Our target was human ADP-ribosylation factor 5: GLTVSALFSRIFGKKQMRILMVGLDAAGKTTILYKLKLGEIVTTIPTIGFNVETVEYKNICFTVWDVGGQDKIRPLWRHYFQNTQGLIFVVDSNDRERVQESADELQKMLQEDELRDAVLLVFANKQDMPNAMPVSELTDKLGLQHLRSRTWYVQATCATQGTGLYDGLDWLSHELSKR

We started from this nanobody binder: DVQLVESGGGLVQAGGSLRVSCAASGRTSDIFAMGWFRQAPGKEREFVAAIFWLSGSTYYADSVKGRFTISRDSAKNTVYLQMNSLKPEDTAVYYCAAATGGRGYFPKEEEIYDYWGQGTQVTVSS

In silico complex, binder last:
């Protein structure tokens, strides 16, 4: 079947890079990471309350953590912003009660100087749920239309079924290949 | 750049079938998705169908599901739209579009498609 190697072959000749995948807890980030079958996932705990999952795949380091409720540990995040070319933000499309928190966390990430050039992929996850926010509504609530200098894209996904994951990553690979 | 040329439009009776094609040329290796939009006289252009080039995943507007099929021929860099059970309300100019990147939310939003064809007229008579 389709593999991450086929999707990212366009960028394997480039310098070492990091792709961050972040979002609130329970958005589906770990499920996505396992579904991509990239290799051994290593968990690091730089301090209590900051858990980081990484997997290295060729020249790419995928790095994953939960945002939100962690203001005191935000300075530690900066270690992982270096060489970051892609930012994947995962949102639970069915969690209307926390969508504003997701929007606030995304905006904080986008204000980081070291991430100013990162390409933004949003996984609107759990779109299979009957009451999930439509992608257009989620895009509005995240404020993405106001981003004038940022390359961004929103992909509907169902991480448990793997739906939409490779389509979103294909977009990301195309965008990164242009740099 | 990518150039897109549609063909296959024409006049067909209601209930009939028609296949339109879109051939891509130029920097076709940059294409990650292709789609069809249509515009009836006096109306805004609307999404019809799209296909991701690598995965083959397809998406359809509700109004055409079950009647239209999008497909691709990678060797010819061509996308097809097979239109069955045609209705007079399907009458429109059909535009092929290609996405090589960009911003928005795929597949229904025009903003992600950065290359467009000139269009081909499909007329469904009652």
């Amino acid at each position: 079947g389709l593999t991450v190697s086929a999707l990212f072959s366009r960028i394997f000749g480039k310098k070492q890079m990091r792709i961050l995948m972040v979002g609130l807890d329970a958005a589906g980030k770990t499920t996505i990471l396992y579904k991509l079958k990239l290799g051994e996932i290593v968990t690091t705990i730089p301090t209590i309350g900051f858990n980081v999952e990484t997997v290295e795949y060729k020249n790419i380091c995928f790095t994953v953590w939960d945002v939100g409720g962690q203001d005191k540990i935000r300075p530690l995040w900066r270690h992982y912003f270096q060489n970051t070319q892609g930012l994947i933000f995962v949102v639970d499309s069915n969690d209307r009660e926390r969508v504003q928190e997701s929007a606030d966390e995304l905006q904080k990430m986008l204000q980081e100087d070291e991430l100013r050039d990162a390409v933004l992929l949003v996984f609107a996850n759990k779109q299979d749920m009957p009451n999930a926010m439509p992608v257009s509504e989620l895009t509005d609530k995240l404020g993405l239309q106001h981003l004038r200098s940022r390359t961004w894209y929103v992909q509907a996904t169902c991480a448990t079924q793997g739906t939409g994951l490779y389509d979103g990553l294909d977009w990301l690979s195309h965008e990164l290949s242009k740099r | 750049d990518v150039q897109l040329v549609e063909s296959g439009g024409g006049l067909v009776q209601a209930g009939g079938s028609l296949r339109v094609s879109c051939a891509a040329s130029g920097r076709t290796s940059d294409i990650f998705a292709m789609g069809w939009f249509r515009q009836a006289p006096g109306k805004e252009r609307e999404f019809v169908a799209a296909i991701f080039w690598l995965s083959g995943s397809t998406y359809y507007a509700d109004s055409v599901k079950g009647r239209f099929t999008i497909s691709r021929d990678s060797a010819k860099n061509t996308v097809y739209l097979q239109m069955n059970s045609l209705k007079p309300e399907d009458t429109a100019v059909y535009y092929c579009a290609a996405a090589t990147g960009g911003r928005g939310y795929f597949p229904k939003e025009e903003e992600i498609y950065d290359y467009w064809g000139q269009g081909t007229q499909v007329t469904v008579s009652s």

The site centered on a target strand, W152 to Q155, and the loop leading into it, L147 to T151. On one side lay a helix carrying V135, S136 and T139. On the other lay the helix bearing D167, D170, W171, H174, E175 and K178, with L2 and L7 nearby. The binder's CDR3 paired with the strand, backbone to backbone, while CDR1 and CDR2 met the D167 helix.

Numbering is sequential along each chain, rather than by an antibody scheme. Every complex I describe was modeled, so each binding outcome is a prediction, not a measurement. Each variant was built on, and compared with, the best design up to that point, which I call the parent sequence.

We begin with the binder substitutions F52->Y + L54->E + E109->D, which ranked higher than the start. Tyrosine kept the phenylalanine's packing against target D167 and, with its added hydroxyl, could hydrogen-bond to target Y153 and Q155. Binder F32 also reached Y153. In exchange, position 54 gave up the target's hydrophobic L2 and L7, keeping D170, and binder G102 lost its backbone bonds to target W171 and E175. Position 109 had no lasting contact either way. The tyrosine plausibly drove the gain, though it was not tested alone. All three substitutions entered the parent sequence.

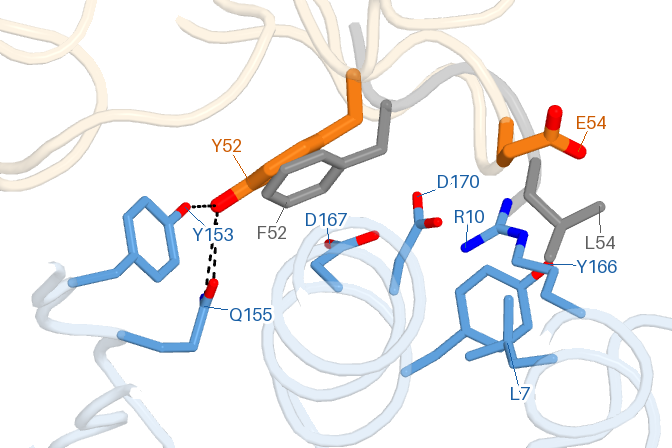
L54->E and F52->Y are shown with target L7, Y153, Q155, D167 and D170, with old side chains gray, new ones orange and target residues blue. Throughout, dashed lines are the polar contacts of just the one model drawn; a bond that most other predictions lack is treated as absent in the text.

F32->R + Y52->L + G104->N ranked far lower than that parent, and could not be placed reliably on the target. Binder F32 had rested against target Y153 and W171, and leucine could not replace the hydrogen bonds of Y52. Binder G104 had paired with the backbone of target W152 and V154, where there may be little room for a side chain.

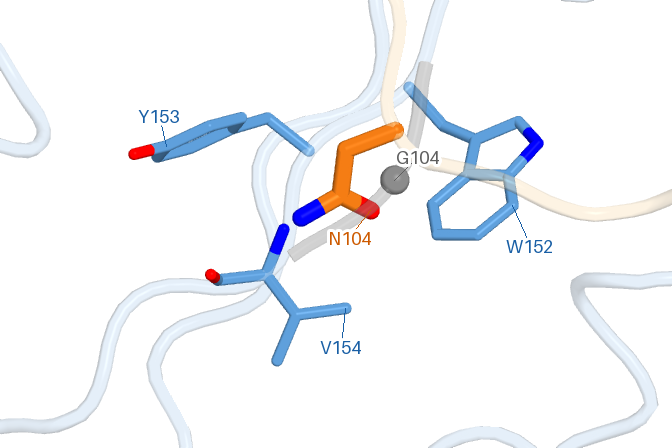
G104->N is shown beside target W152, Y153 and V154.

Next came D30->E + R103->A + G104->F, which was expected to hurt badly. No dependable binding mode emerged. Binder D30 had bonded to target H174 through its backbone, which glutamate could in principle do too. I suspect the other substitutions more: alanine removed an arginine that had bonded to the backbone of target L147 and R148 and lain against W152, while phenylalanine brought bulk into the strand pairing.

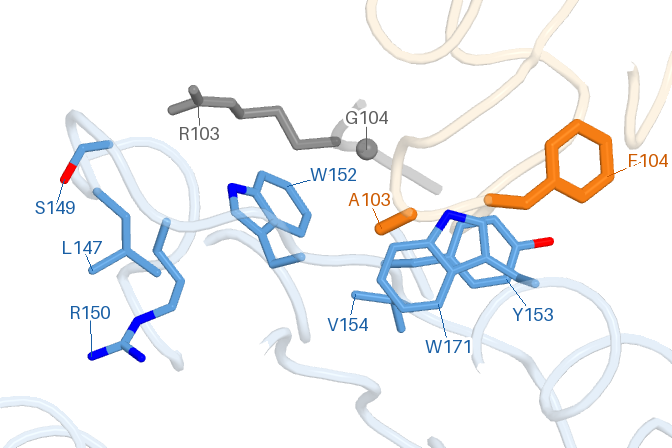
R103->A and G104->F are overlaid on the parent's pose, near target L147, W152 and V154.

With D30->G + F32->Y + Y52->K, the design ranked much lower and its placement became uncertain. Lysine might seem a natural partner for target D167, but it lacked the tyrosine ring and hydroxyl that had also engaged Y153 and Q155. Added flexibility at binder position 30, or a new hydroxyl near target W171, could have contributed too.

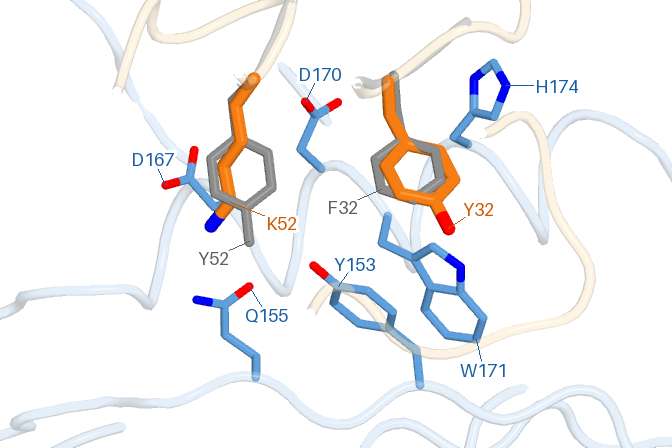
Y52->K and F32->Y are superimposed on the parent's pose, with target Y153, Q155, D167 and W171.

Within CDR3, T100->R + R103->H + Y105->W ranked far below the parent, leaving no trustworthy complex to inspect. The backbone of binder T100 had bonded to target H174 and K178. Histidine probably lacked arginine's reach to the target loop, and tryptophan may have crowded the patch where Y105 had met target V135, S136, T139 and V154.

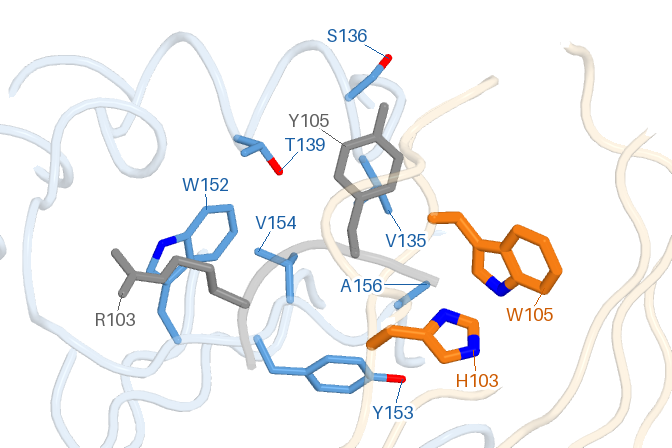
Y105->W and R103->H are laid onto the parent's pose, beside target V135, S136, T139 and W152.

What about I31->V + Y105->H + F106->Y? This combination was expected to hurt greatly, and its pose was unresolved. Binder I31 had only grazed target H174. The likelier trouble lay in CDR3, where histidine offered less hydrophobic surface to the target's valines, and a hydroxyl was added to the ring that had packed against target Y153.

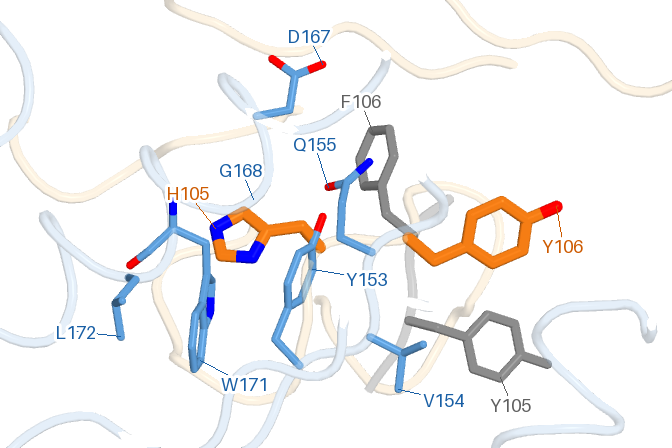
Y105->H and F106->Y appear in the parent's pose, with target Y153, V154 and Q155.

Y52->E + S55->K + T100->V also ranked far lower, without a credible docking position. Glutamate put a negative charge where tyrosine had touched the target's acidic D167, and a long lysine replaced the small serine bonded to that same aspartate. Either could have upset the fit. Binder T100 had bonded through its backbone, so the effect of valine was harder to read.

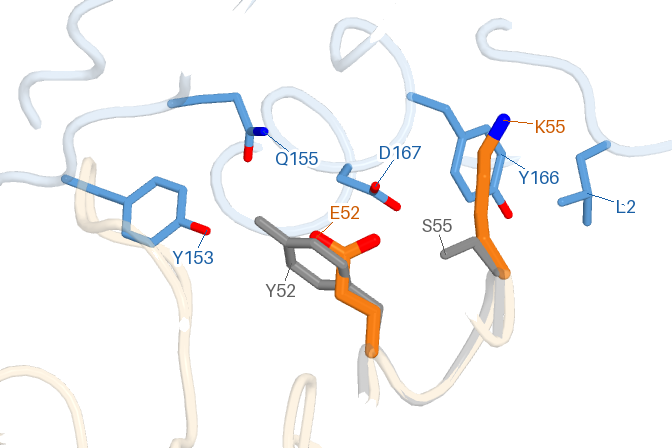
Y52->E and S55->K are overlaid on the parent's pose, near target Y153, Q155, Y166 and D167.

The variant S55->W + G104->Y + I112->F was expected to hurt severely. Each substitution introduced an aromatic ring where something smaller had fitted: serine against target Y166 and D167, glycine along the strand, and isoleucine against target Y153. Crowding was a reasonable guess, but the modeled arrangement was too uncertain to confirm it.

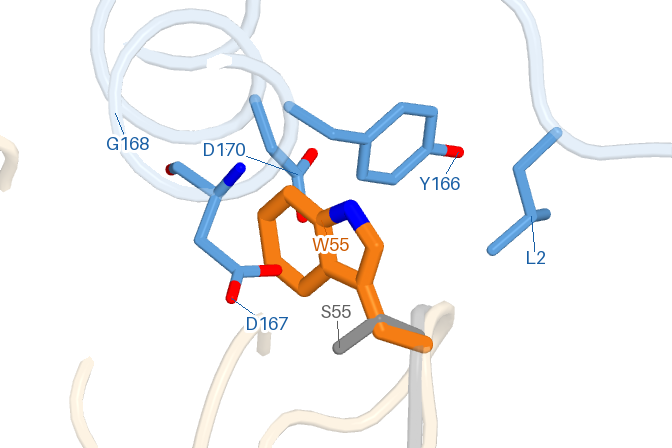
S55->W is set into the parent's pose, beside target L2, Y166, D167 and D170.

Changing three neighbors, G101->Q + G102->Q + R103->S, gave a much lower ranking and no settled pose. The glycines had only brushed the target around W171 and E175, but they may have let CDR3 bend into shape. Serine, meanwhile, was probably too short to reproduce arginine's bonds to the target loop.

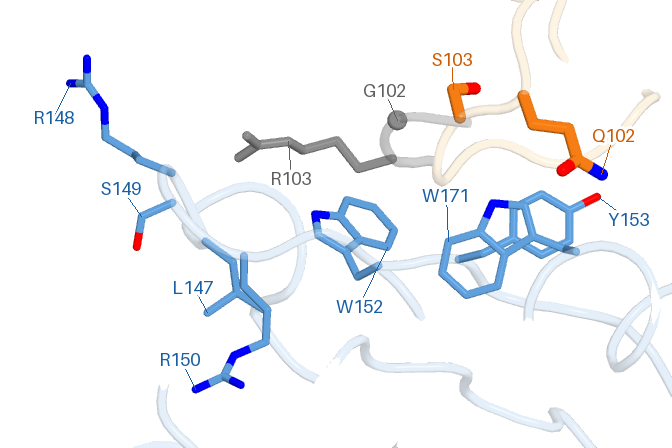
R103->S and G102->Q are shown with target L147, R148, W152 and W171.

Then came F32->L + E54->I + Y105->L, which ranked far higher. Binder L32 kept target W171, left Y153, and packed against D170 and H174. Isoleucine at 54 removed a negative charge beside target D170 and restored hydrophobic contact with L7. Binder L105 retained target V135, S136 and V154 while releasing T139.

Elsewhere, binder Y52 now packed against target Q155, binder Y59 hydrogen-bonded to it, and binder G102 regained its backbone bond to target W171. My reading is that compact hydrophobic side chains and less charge repulsion let the loops settle better, although no single substitution can take the credit. This variant became the parent sequence.

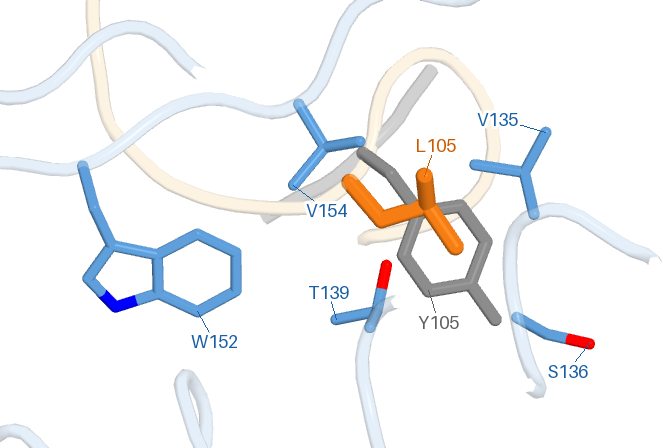
Y105->L is shown among target V135, S136, T139, W152 and V154.

Against that new parent, L32->F + S55->L + R103->I ranked far lower and found no reliable orientation. Phenylalanine had been accommodated at 32 before, which points toward the other substitutions. Neither hydrocarbon side chain could reproduce the hydrogen bonds it replaced, from serine to target D167 and from arginine to the backbone of target L147 and R150.

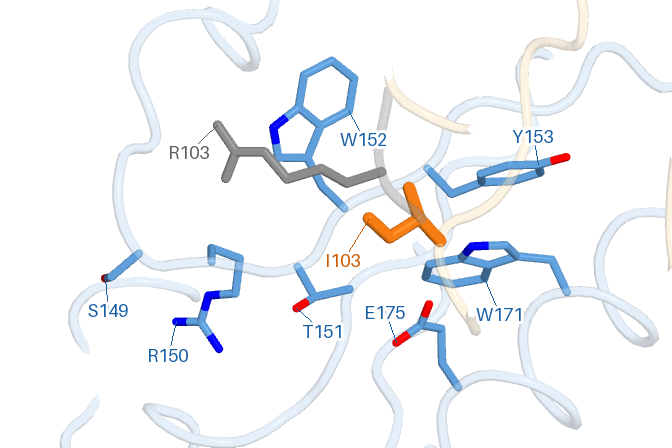
R103->I is superimposed on the parent's pose, near target S149, R150 and W152.

I54->V + S57->V + L105->F was expected to hurt a great deal. The shorter V54 lost target L7 and merely skimmed L2, while V57 could not keep serine's hydrogen bond to target D167. F105 held target V135 and S136 but exchanged V154 for T139 and W152. The binder also lost the bonds from D30 to target H174 and from Y59 to target Q155, along with the packing of L32 against target D170. That suggested local changes had spread across the interface.

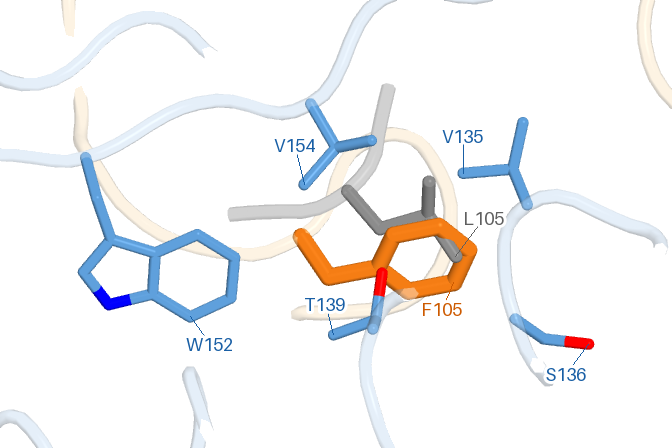
L105->F appears with target V135, S136, T139, W152 and V154.

For L32->Q + Y52->I + I54->D, the ranking was again far lower, and the binding geometry was in doubt. Polar side chains replaced hydrophobic ones that had met target W171 and L7, while isoleucine removed the tyrosine's ability to bond to target Y153 and Q155. An earlier parent had tolerated glutamate at 54, so negative charge there was unlikely to be the whole explanation.

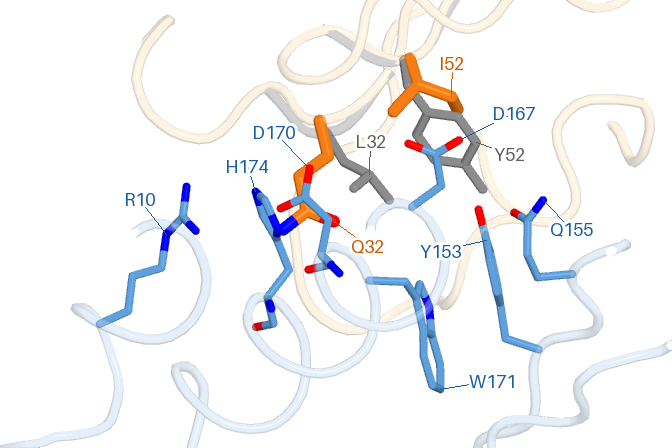
L32->Q and Y52->I are laid onto the parent's pose, with target Y153, Q155, W171 and H174.

Y52->M + Y59->F + G101->S was expected to hurt substantially, and yielded no convincing complex. Both binder tyrosines had hydrogen-bonded to target Q155, and neither replacement carried a hydroxyl. That fitted a role for those bonds, although serine at the lightly contacting position 101 may also have constrained CDR3.

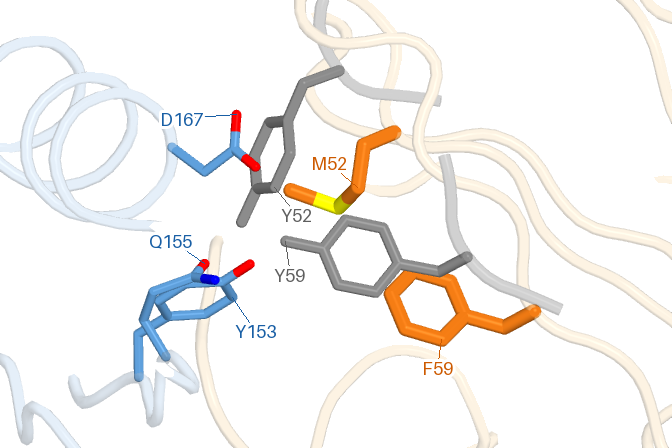
Y52->M and Y59->F are shown beside target Y153, Q155 and D167.

G104->D + L105->H + F106->L ranked far below the parent, with the binder in a different pose. The backbone pairing of positions 104 and 106 with the target strand disappeared, and neither H105 nor L106 held a consistent contact. D104 ended up near target E112, another negative charge. Disturbing this stretch had apparently removed what aligned CDR3 on the site.

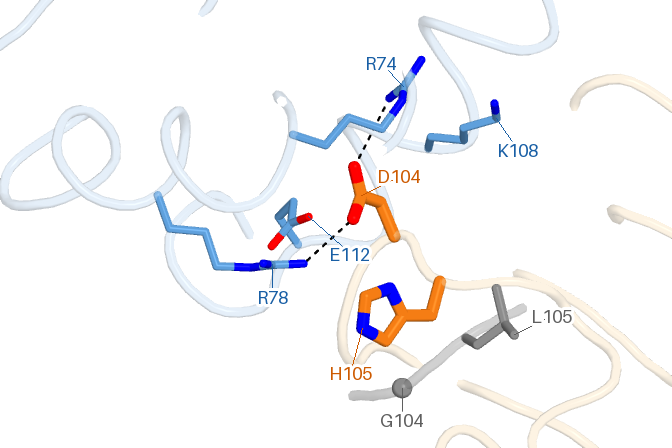
G104->D and L105->H are shown near target R74, R78, K108 and E112, with the parent overlaid on the new pose.

The best design overall therefore carried F32->L + F52->Y + L54->I + Y105->L + E109->D. It ranked far higher than the start, and its interface was predicted with confidence.

Its sequence was: DVQLVESGGGLVQAGGSLRVSCAASGRTSDILAMGWFRQAPGKEREFVAAIYWISGSTYYADSVKGRFTISRDSAKNTVYLQMNSLKPEDTAVYYCAAATGGRGLFPKDEEIYDYWGQGTQVTVSS

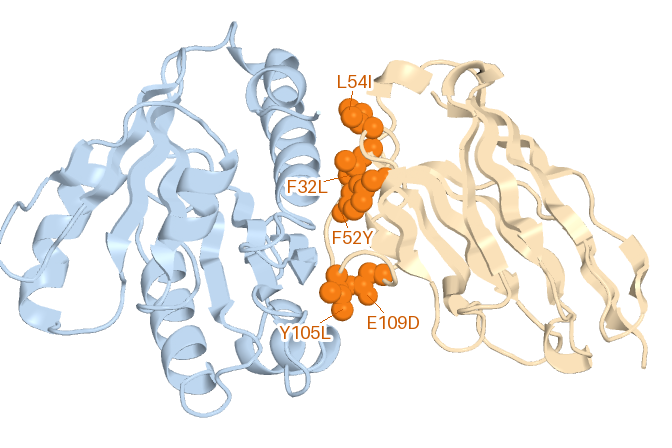
The whole final complex is shown with the target pale blue, the binder pale orange and the side chains that differ from the start as orange spheres.

So what did this target want from a binder? Because substitutions always came in groups, the preferences at individual positions remain inferences. In CDR3, the predictions favored G104 and F106 pairing with the target strand, with F106 and I112 against target Y153. They favored a long hydrogen-bond donor, R103, reaching the target loop, glycine at 102 bonding through its backbone to target W171 and E175, and a compact hydrophobic L105 against target V135 and V154.

In the other loops, they favored aliphatic side chains at 32 and 54, facing target W171 and L7 respectively. They also favored hydroxyl groups: tyrosines at 52 and 59 for target Q155, and small serines at 55 and 57 for target D167. The changes to avoid, on these predictions, were adding a side chain at 104, shortening R103, stripping those CDR2 hydroxyls, and putting histidine or tryptophan at 105.